Biochemist: The target is a pyridoxamine 5'-phosphate oxidase family protein from Candidatus Kaiserbacteria bacterium.

Target sequence: MQNDELRTKVIAFLNAHRKAVFAILDVEGQPTTSLMLYAIDDDMTVYFGTRRSFSKYQHIIDHPVVSLSVIEEVLDPLKVVDIRGDVTEVPHDELDTVHTFFKTKNNSKYYVEGAEDFTMFKLVPHFVRWLDAESGDLQIIDLNIDAT

Starting minibinder: MSKLSAKEILEKKAKEILEIYKENNGSDPEKEKLFVSFLNEVAKDLIESIEAGDYDDAFLVIDEIQMDATGDPDYEIALLLLRSVVKEIKERAQ

Here is the predicted structure of the unmutated complex.
């Protein structure tokens, strides 16, 4: 499977889902997990949001490397995407644009209506792994995301 | 005896939650302002869903915020208490 076909397949899978398990490091460096909504663009940049008043905001600022996993819950066939990447906060002057894009993927009241301390992050992947058992054989493929 | 409306019940619970927050936290006007804003925003959304008769939407709103609030005890407690009240309102209406 060519890298372009594989990339298209992975993006299609990620766009068919709304939730991922995110793993971040807390203040003690311990891994913590939470289920979060995400959106992905055609460059495989992952967008997610939280409130600045929530502890996860500061944890991400302090340790801006995040992992996430998206799974097909019905394991017939197994499909999983694992992503790891570097996170930056979306600049204030870009927040409305990113928020609008996020809403095209997620019809969530929580992320829509004027929360004073709402912000968004973007995750740029440096590792993407695709697991796919649809053909009856498990494929495990690391995407080449450094290609220009 | 007059029963409280869903709006009155949720507004009363939000006041109780704010008092719990104040008891558990020192004086920090900025953090308190954000917590009050959070309570007002959530209560308003829940009231709208309940007045439309859509309890599934009300629980979805709480669940989405609960997922994001993981690791924040004051917010987790607030959402737990609001969920309990929404459940009671639903049970009384059915």
């Amino acid at each position: 499977m060519q890298n372009d076909e594989l990339r298209t397949k992975v993006i299609a899978f990620l766009n068919a889902h709304r939730k991922a398990v995110f793993a971040i490091l807390d203040v003690e460096g311990q891994p913590t997990t939470s289920l979060m909504l995400y959106a992905i663009d055609d460059d495989m940049t992952v967008y997610f949001g939280t409130r600045r008043s929530f502890s996860k905001y500061q944890h991400i600022i302090d340790h801006p490397v995040v992992s996430l996993s998206v799974i097909e819950e019905v394991l017939d066939p197994l499909k999983v995407v694992d992503i790891r990447g570097d996170v930056t906060e979306v600049p204030h002057d870009e927040l409305d644009t990113v928020h609008t894009f996020f809403k095209t993927k997620n019809n969530s009241k929580y992320y829509v209506e004027g929360a004073e301390d709402f912000t968004m992050f973007k995750l740029v992947p440096h590792f993407v792994r695709w697991l796919d058992a649809e053909s009856g054989d498990l494929q495990i493929i690391d995407l080449n995301i450094d290609a220009t | 005896m007059s029963k409280l409306s869903a709006k009155e019940i949720l507004e009363k619970k939000a006041k109780e939650i704010l008092e719990i927050y104040k008891e558990n936290n020192g004086s920090d006007p900025e953090k308190e302002k954000l917590f009050v804003s959070f309570l007002n925003e959530v209560a308003k959304d829940l009231i709208e869903s309940i007045e439309a008769g859509d309890y599934d939407d009300a629980f979805l709103v709480i669940d989405e915020i609960q997922m994001d609030a993981t690791g924040d005890p004051d917010y987790e407690i607030a959402l737990l208490l609001l969920r309990s009240v929404v459940k009671e309102i639903k049970e009384r209406a059915q």

Structural biologist: None of these binders has been made or assayed, so structures and outcomes alike are predictions.

Biochemist: What does E64R do to the binder?

Structural biologist: E64, on helix 3, forms a salt bridge with target R18 and a hydrogen bond with target S108. The change is expected to hurt. Arginine rests against target Y110, which binder D68 stops touching, and probably repels R18. The starting design remains the incumbent, our best so far.

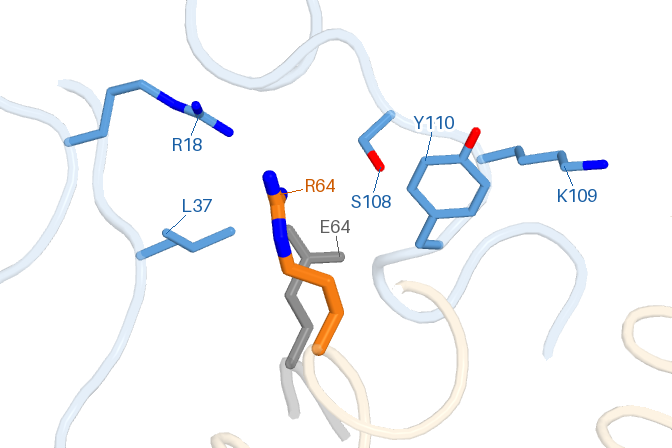
E64R, with the old side chain gray, the new one orange, and target residues including R18, S108 and Y110 blue. Throughout, dashed lines are the polar contacts of just the one model drawn; a bond that most other predictions lack is treated as absent in the text.

Biochemist: And M67R/Y75K?

Structural biologist: M67, on helix 3, touches target L35, while Y75, on helix 4, hydrogen-bonds to target S53 and lies against F54. This pair is expected to hurt badly, and the binder has no dependable placement. Charges may suit those hydrophobic neighbours poorly, though neither change is isolated.

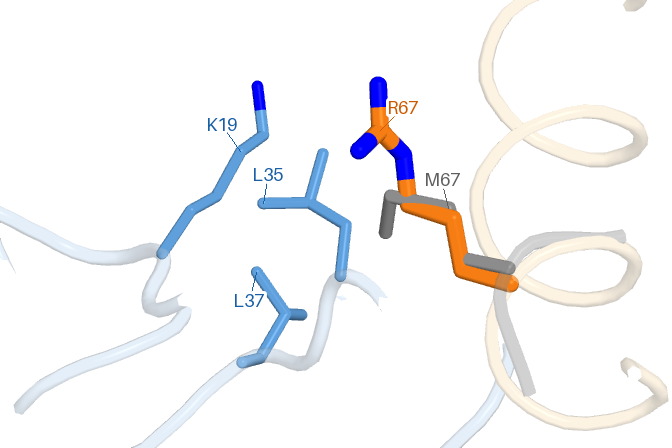
M67R laid onto the incumbent's pose, near target K19, L35 and L37.

Biochemist: What about I65V/M67L?

Structural biologist: I65, also on helix 3, contacts target Y110, and M67 meets target L35. Predicted binding stays about level, so the incumbent stands. Both contacts survive and leucine adds target K19, suggesting that similar hydrophobic side chains can do the same job.

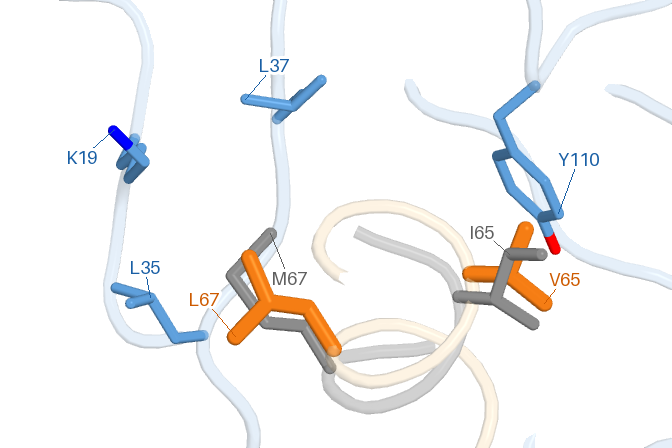
I65V/M67L with target K19, L35, L37 and Y110.

Biochemist: How does E64D/A69M fare?

Structural biologist: E64 engages target R18 and S108, and A69, late in helix 3, touches target F54. The variant is expected to hurt. Its binding arrangement is uncertain, so either a shorter acid or a bulkier residue at 69 could be responsible.

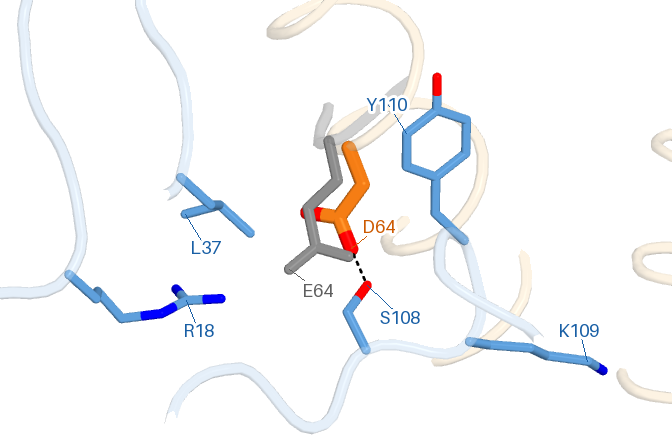
E64D near target R18, S108 and Y110.

Biochemist: What happens with M67W/D72V?

Structural biologist: M67 sits against target L35. The binder's loop residue D72 touches target F54 and S55, hydrogen-bonding to the serine's side chain and backbone. Together the changes are expected to hurt. Tryptophan spreads across target K19, L35 and L37, but valine keeps only F54, and binder Y75 loses its bond to S53. The lost hydrogen bonds may outweigh the added packing.

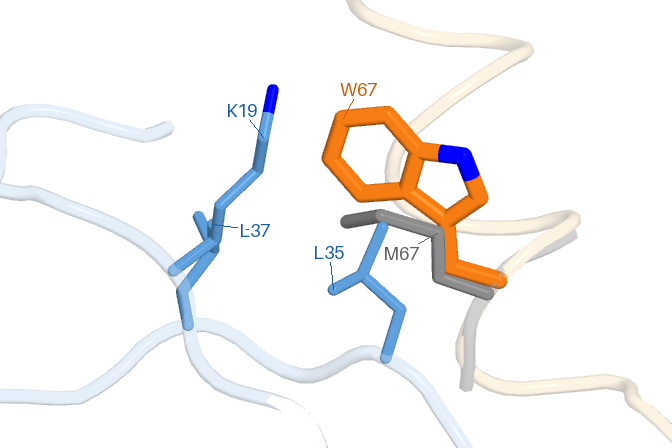
M67W beside target K19, L35 and L37.

Biochemist: And Y75V alone?

Structural biologist: Replacing the tyrosine, which contacts target S53 and F54, is expected to hurt. Valine still reaches F54 but cannot make the hydrogen bond, and binder E64 loses its salt bridge to target R18. New packing elsewhere apparently fails to compensate.

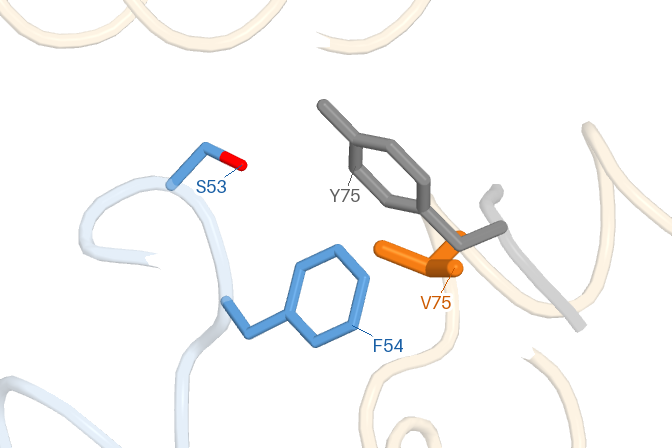
Y75V with target S53 and F54.

Biochemist: What about Y75R?

Structural biologist: The same tyrosine contacts with target S53 and F54 are at stake, and this change is expected to hurt severely. No reliable pose emerges. Arginine can donate hydrogen bonds, but may be a poor substitute for an aromatic ring beside F54.

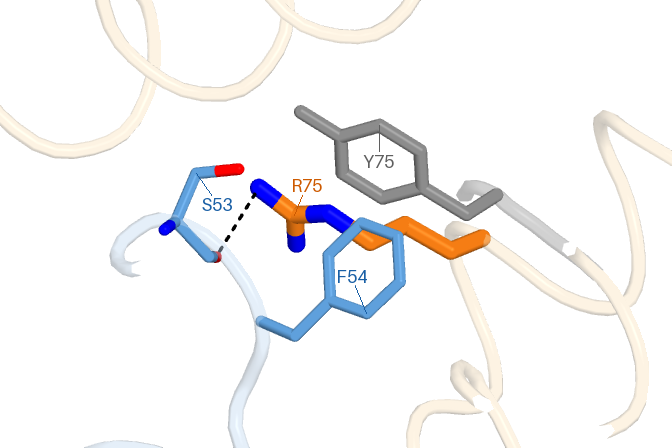
Y75R beside target S53 and F54.

Biochemist: How does L34Y/E64W compare?

Structural biologist: L34, on helix 2, touches target D117, while E64 pairs with target R18 and S108. Little net effect is expected, and neither change is kept. Tyrosine retains D117, adds target S53 and makes a backbone hydrogen bond with target R51. Tryptophan covers target K19, L35, L37 and Y110. These gains may offset the lost polar contacts, including binder E41's salt bridge to R51.

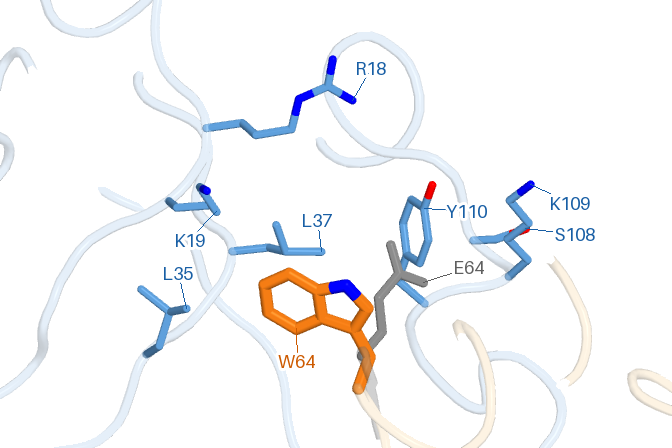
E64W among target R18, K19, L35, L37 and Y110.

Biochemist: And Y75E?

Structural biologist: This puts an acid where tyrosine meets target S53 and F54. It is expected to hurt greatly, leaving the binder's position unresolved. Since both charge signs fare worse than valine, I infer that the site prefers an uncharged packing surface.

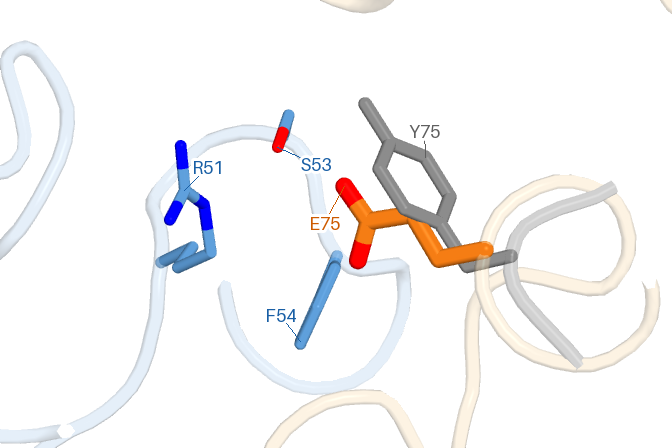
Y75E laid onto the incumbent's pose, near target R51, S53 and F54.

Biochemist: What does L60E do?

Structural biologist: L60, on helix 3, has no consistent target contact. The change is expected to help, making this variant the incumbent. Glutamate has no regular partner either, though binder E64 gains packing against target S108. The contacts don't really explain the benefit.

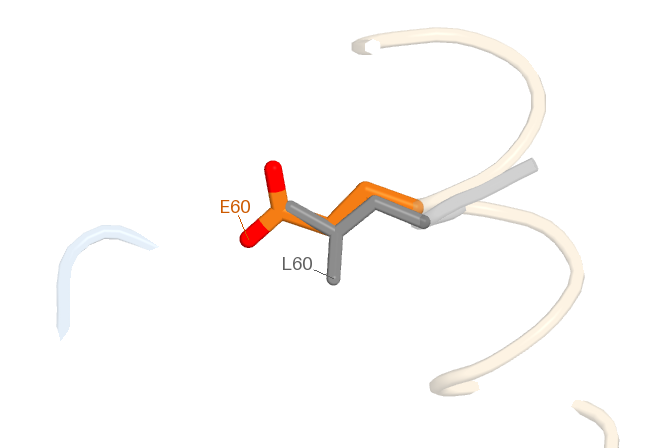
L60E, with no target residue close enough to draw.

Biochemist: Building on that, what about S37N?

Structural biologist: S37, on helix 2, makes no lasting contact with the target. The prediction is essentially unchanged, so serine stays. Asparagine only grazes target E116, probably too lightly to matter.

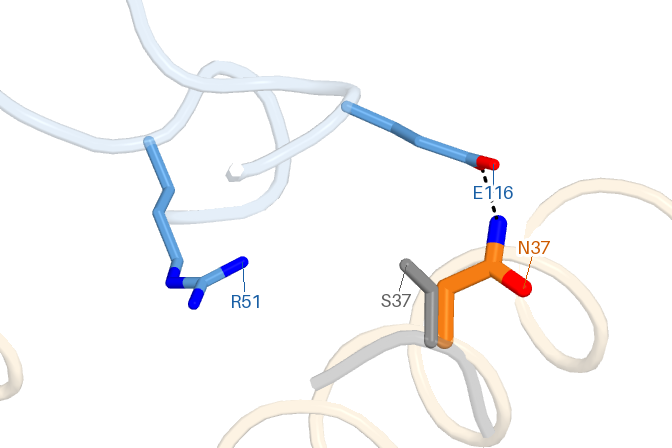
S37N near target R51 and E116.

Biochemist: And E41D?

Structural biologist: E41, on helix 2, forms a salt bridge with target R51, touches A115 and lies near the like-charged D117. Shortening it is expected to be neutral, and the incumbent holds. Aspartate keeps the bridge, which may be what counts, while binder E60 gains one to target R18.

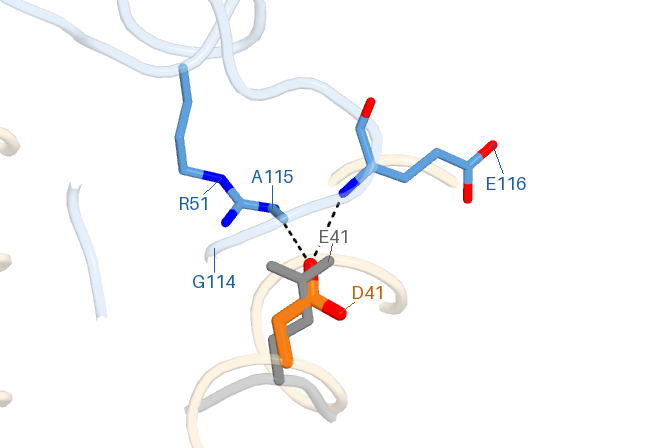
E41D with target R51, A115 and E116.

Biochemist: What comes of D45E/A69L?

Structural biologist: D45, on helix 2, brushes target K109, and A69 contacts target F54. Expected binding hardly moves, so neither change carries forward. Glutamate reaches target V112 and leucine stays against F54, but the binder's loop loses packing on target S34 and S55, perhaps cancelling any gain.

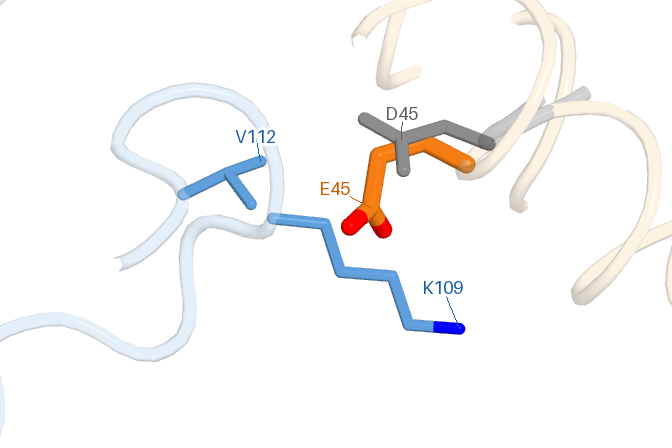
D45E near target K109 and V112.

Biochemist: How about F38Y/E64K?

Structural biologist: In the incumbent, F38 on helix 2 lies against target R51 and F54, while E64 touches and hydrogen-bonds to target S108. This variant is expected to hurt a great deal, and its contacts cannot be assigned confidently. Lysine may repel target R18, as suggested for arginine, but F38Y could contribute.

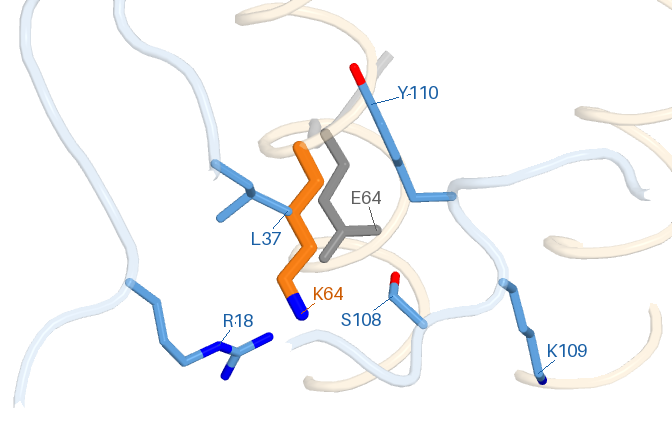
E64K near target R18, S108 and K109.

Biochemist: And E64A by itself?

Structural biologist: Removing the glutamate that bonds to target S108 is expected to hurt. Alanine only skims S108 and Y110. It seems to offer neither glutamate's polar contacts nor tryptophan's broad packing.

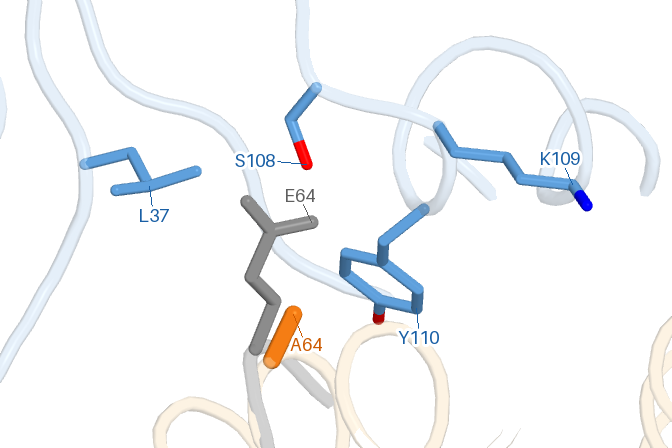
E64A with target L37, S108 and Y110.

Biochemist: What about D45A/D72E?

Structural biologist: D45 lightly touches target K109, while D72 contacts target F54 and hydrogen-bonds to S55. The pair is expected to help, and both join L60E in the incumbent. Alanine has no steady partner, and glutamate preserves the F54 contact and the bonds to S55's side chain and backbone. The longer acid might fit more comfortably, but either change could supply the gain.

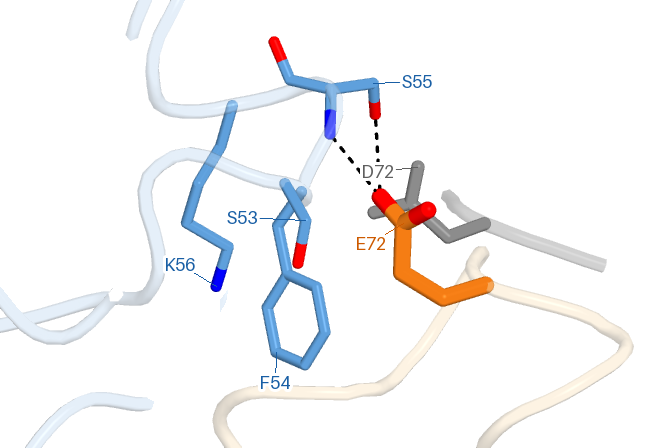
D72E beside target S53, F54, S55 and K56.

Biochemist: And I65A/T70Q?

Structural biologist: I65 rests on target Y110, and the binder's loop residue T70 now has no persistent target contact. This variant is expected to help and becomes the incumbent. Glutamine hydrogen-bonds to target T33's backbone and touches S34. Alanine still meets Y110, now joined by binder F38, V42 and E64, although binder D68 loses its salt bridge to target K56. A smaller residue may let both helices settle around Y110, but the two changes' effects can't be separated.

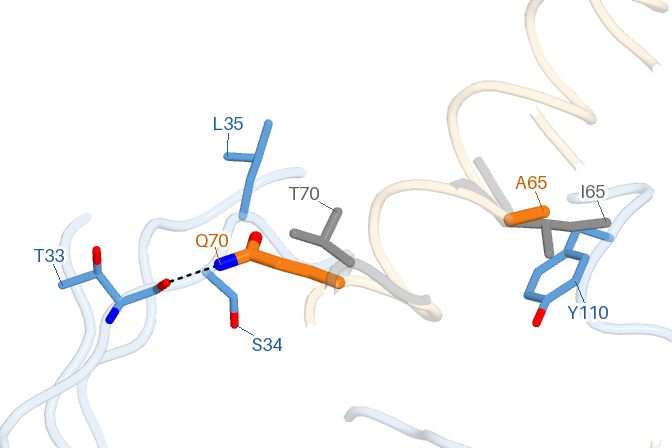
I65A/T70Q with target T33, S34, L35 and Y110.

Biochemist: Which design comes out best overall?

Structural biologist: The one carrying D45A/L60E/I65A/T70Q/D72E. It is predicted to bind far better than the start, with a confidently modelled interface.

Its sequence: MSKLSAKEILEKKAKEILEIYKENNGSDPEKEKLFVSFLNEVAKALIESIEAGDYDDAFEVIDEAQMDAQGEPDYEIALLLLRSVVKEIKERAQ

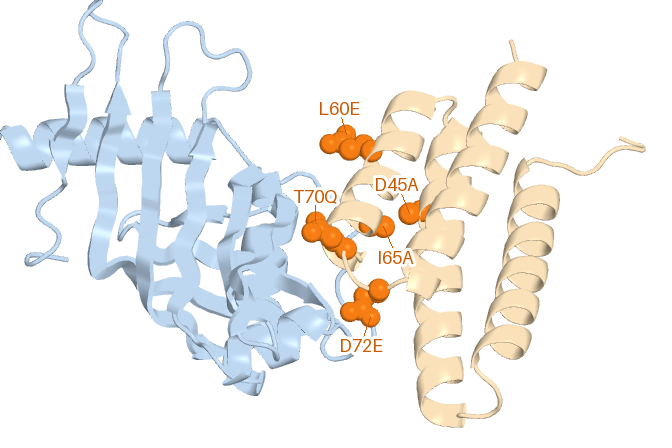
The whole final complex, with the target pale blue, the binder pale orange and side chains that differ from the start as orange spheres.

Biochemist: So what does this target want from a binder?

Structural biologist: The predictions favor packing around target F54 and Y110, bordered by polar contacts. Binder A69 and Y75 meet F54, with tyrosine the best residue tried at 75. Binder F38, V42 and a small A65 surround Y110, while hydrophobic M67 covers target L35 and L37. Binder D68, never varied, touches both aromatic rings and hydrogen-bonds to target T50 and Y110.

Acids suit the target's positive residues: binder E41 pairs with R51, D57 with K109, and E60 and E64 with R18. In the binder's loop, the favored design has an acid at 72 bonding to target S55 and glutamine at 70 reaching target T33's backbone.

The predictions argue against charge or valine at binder position 75, positive charge or alanine at 64, and probably giving up the hydrogen bonds at 72. More packing need not improve expected binding when polar contacts are lost along with it.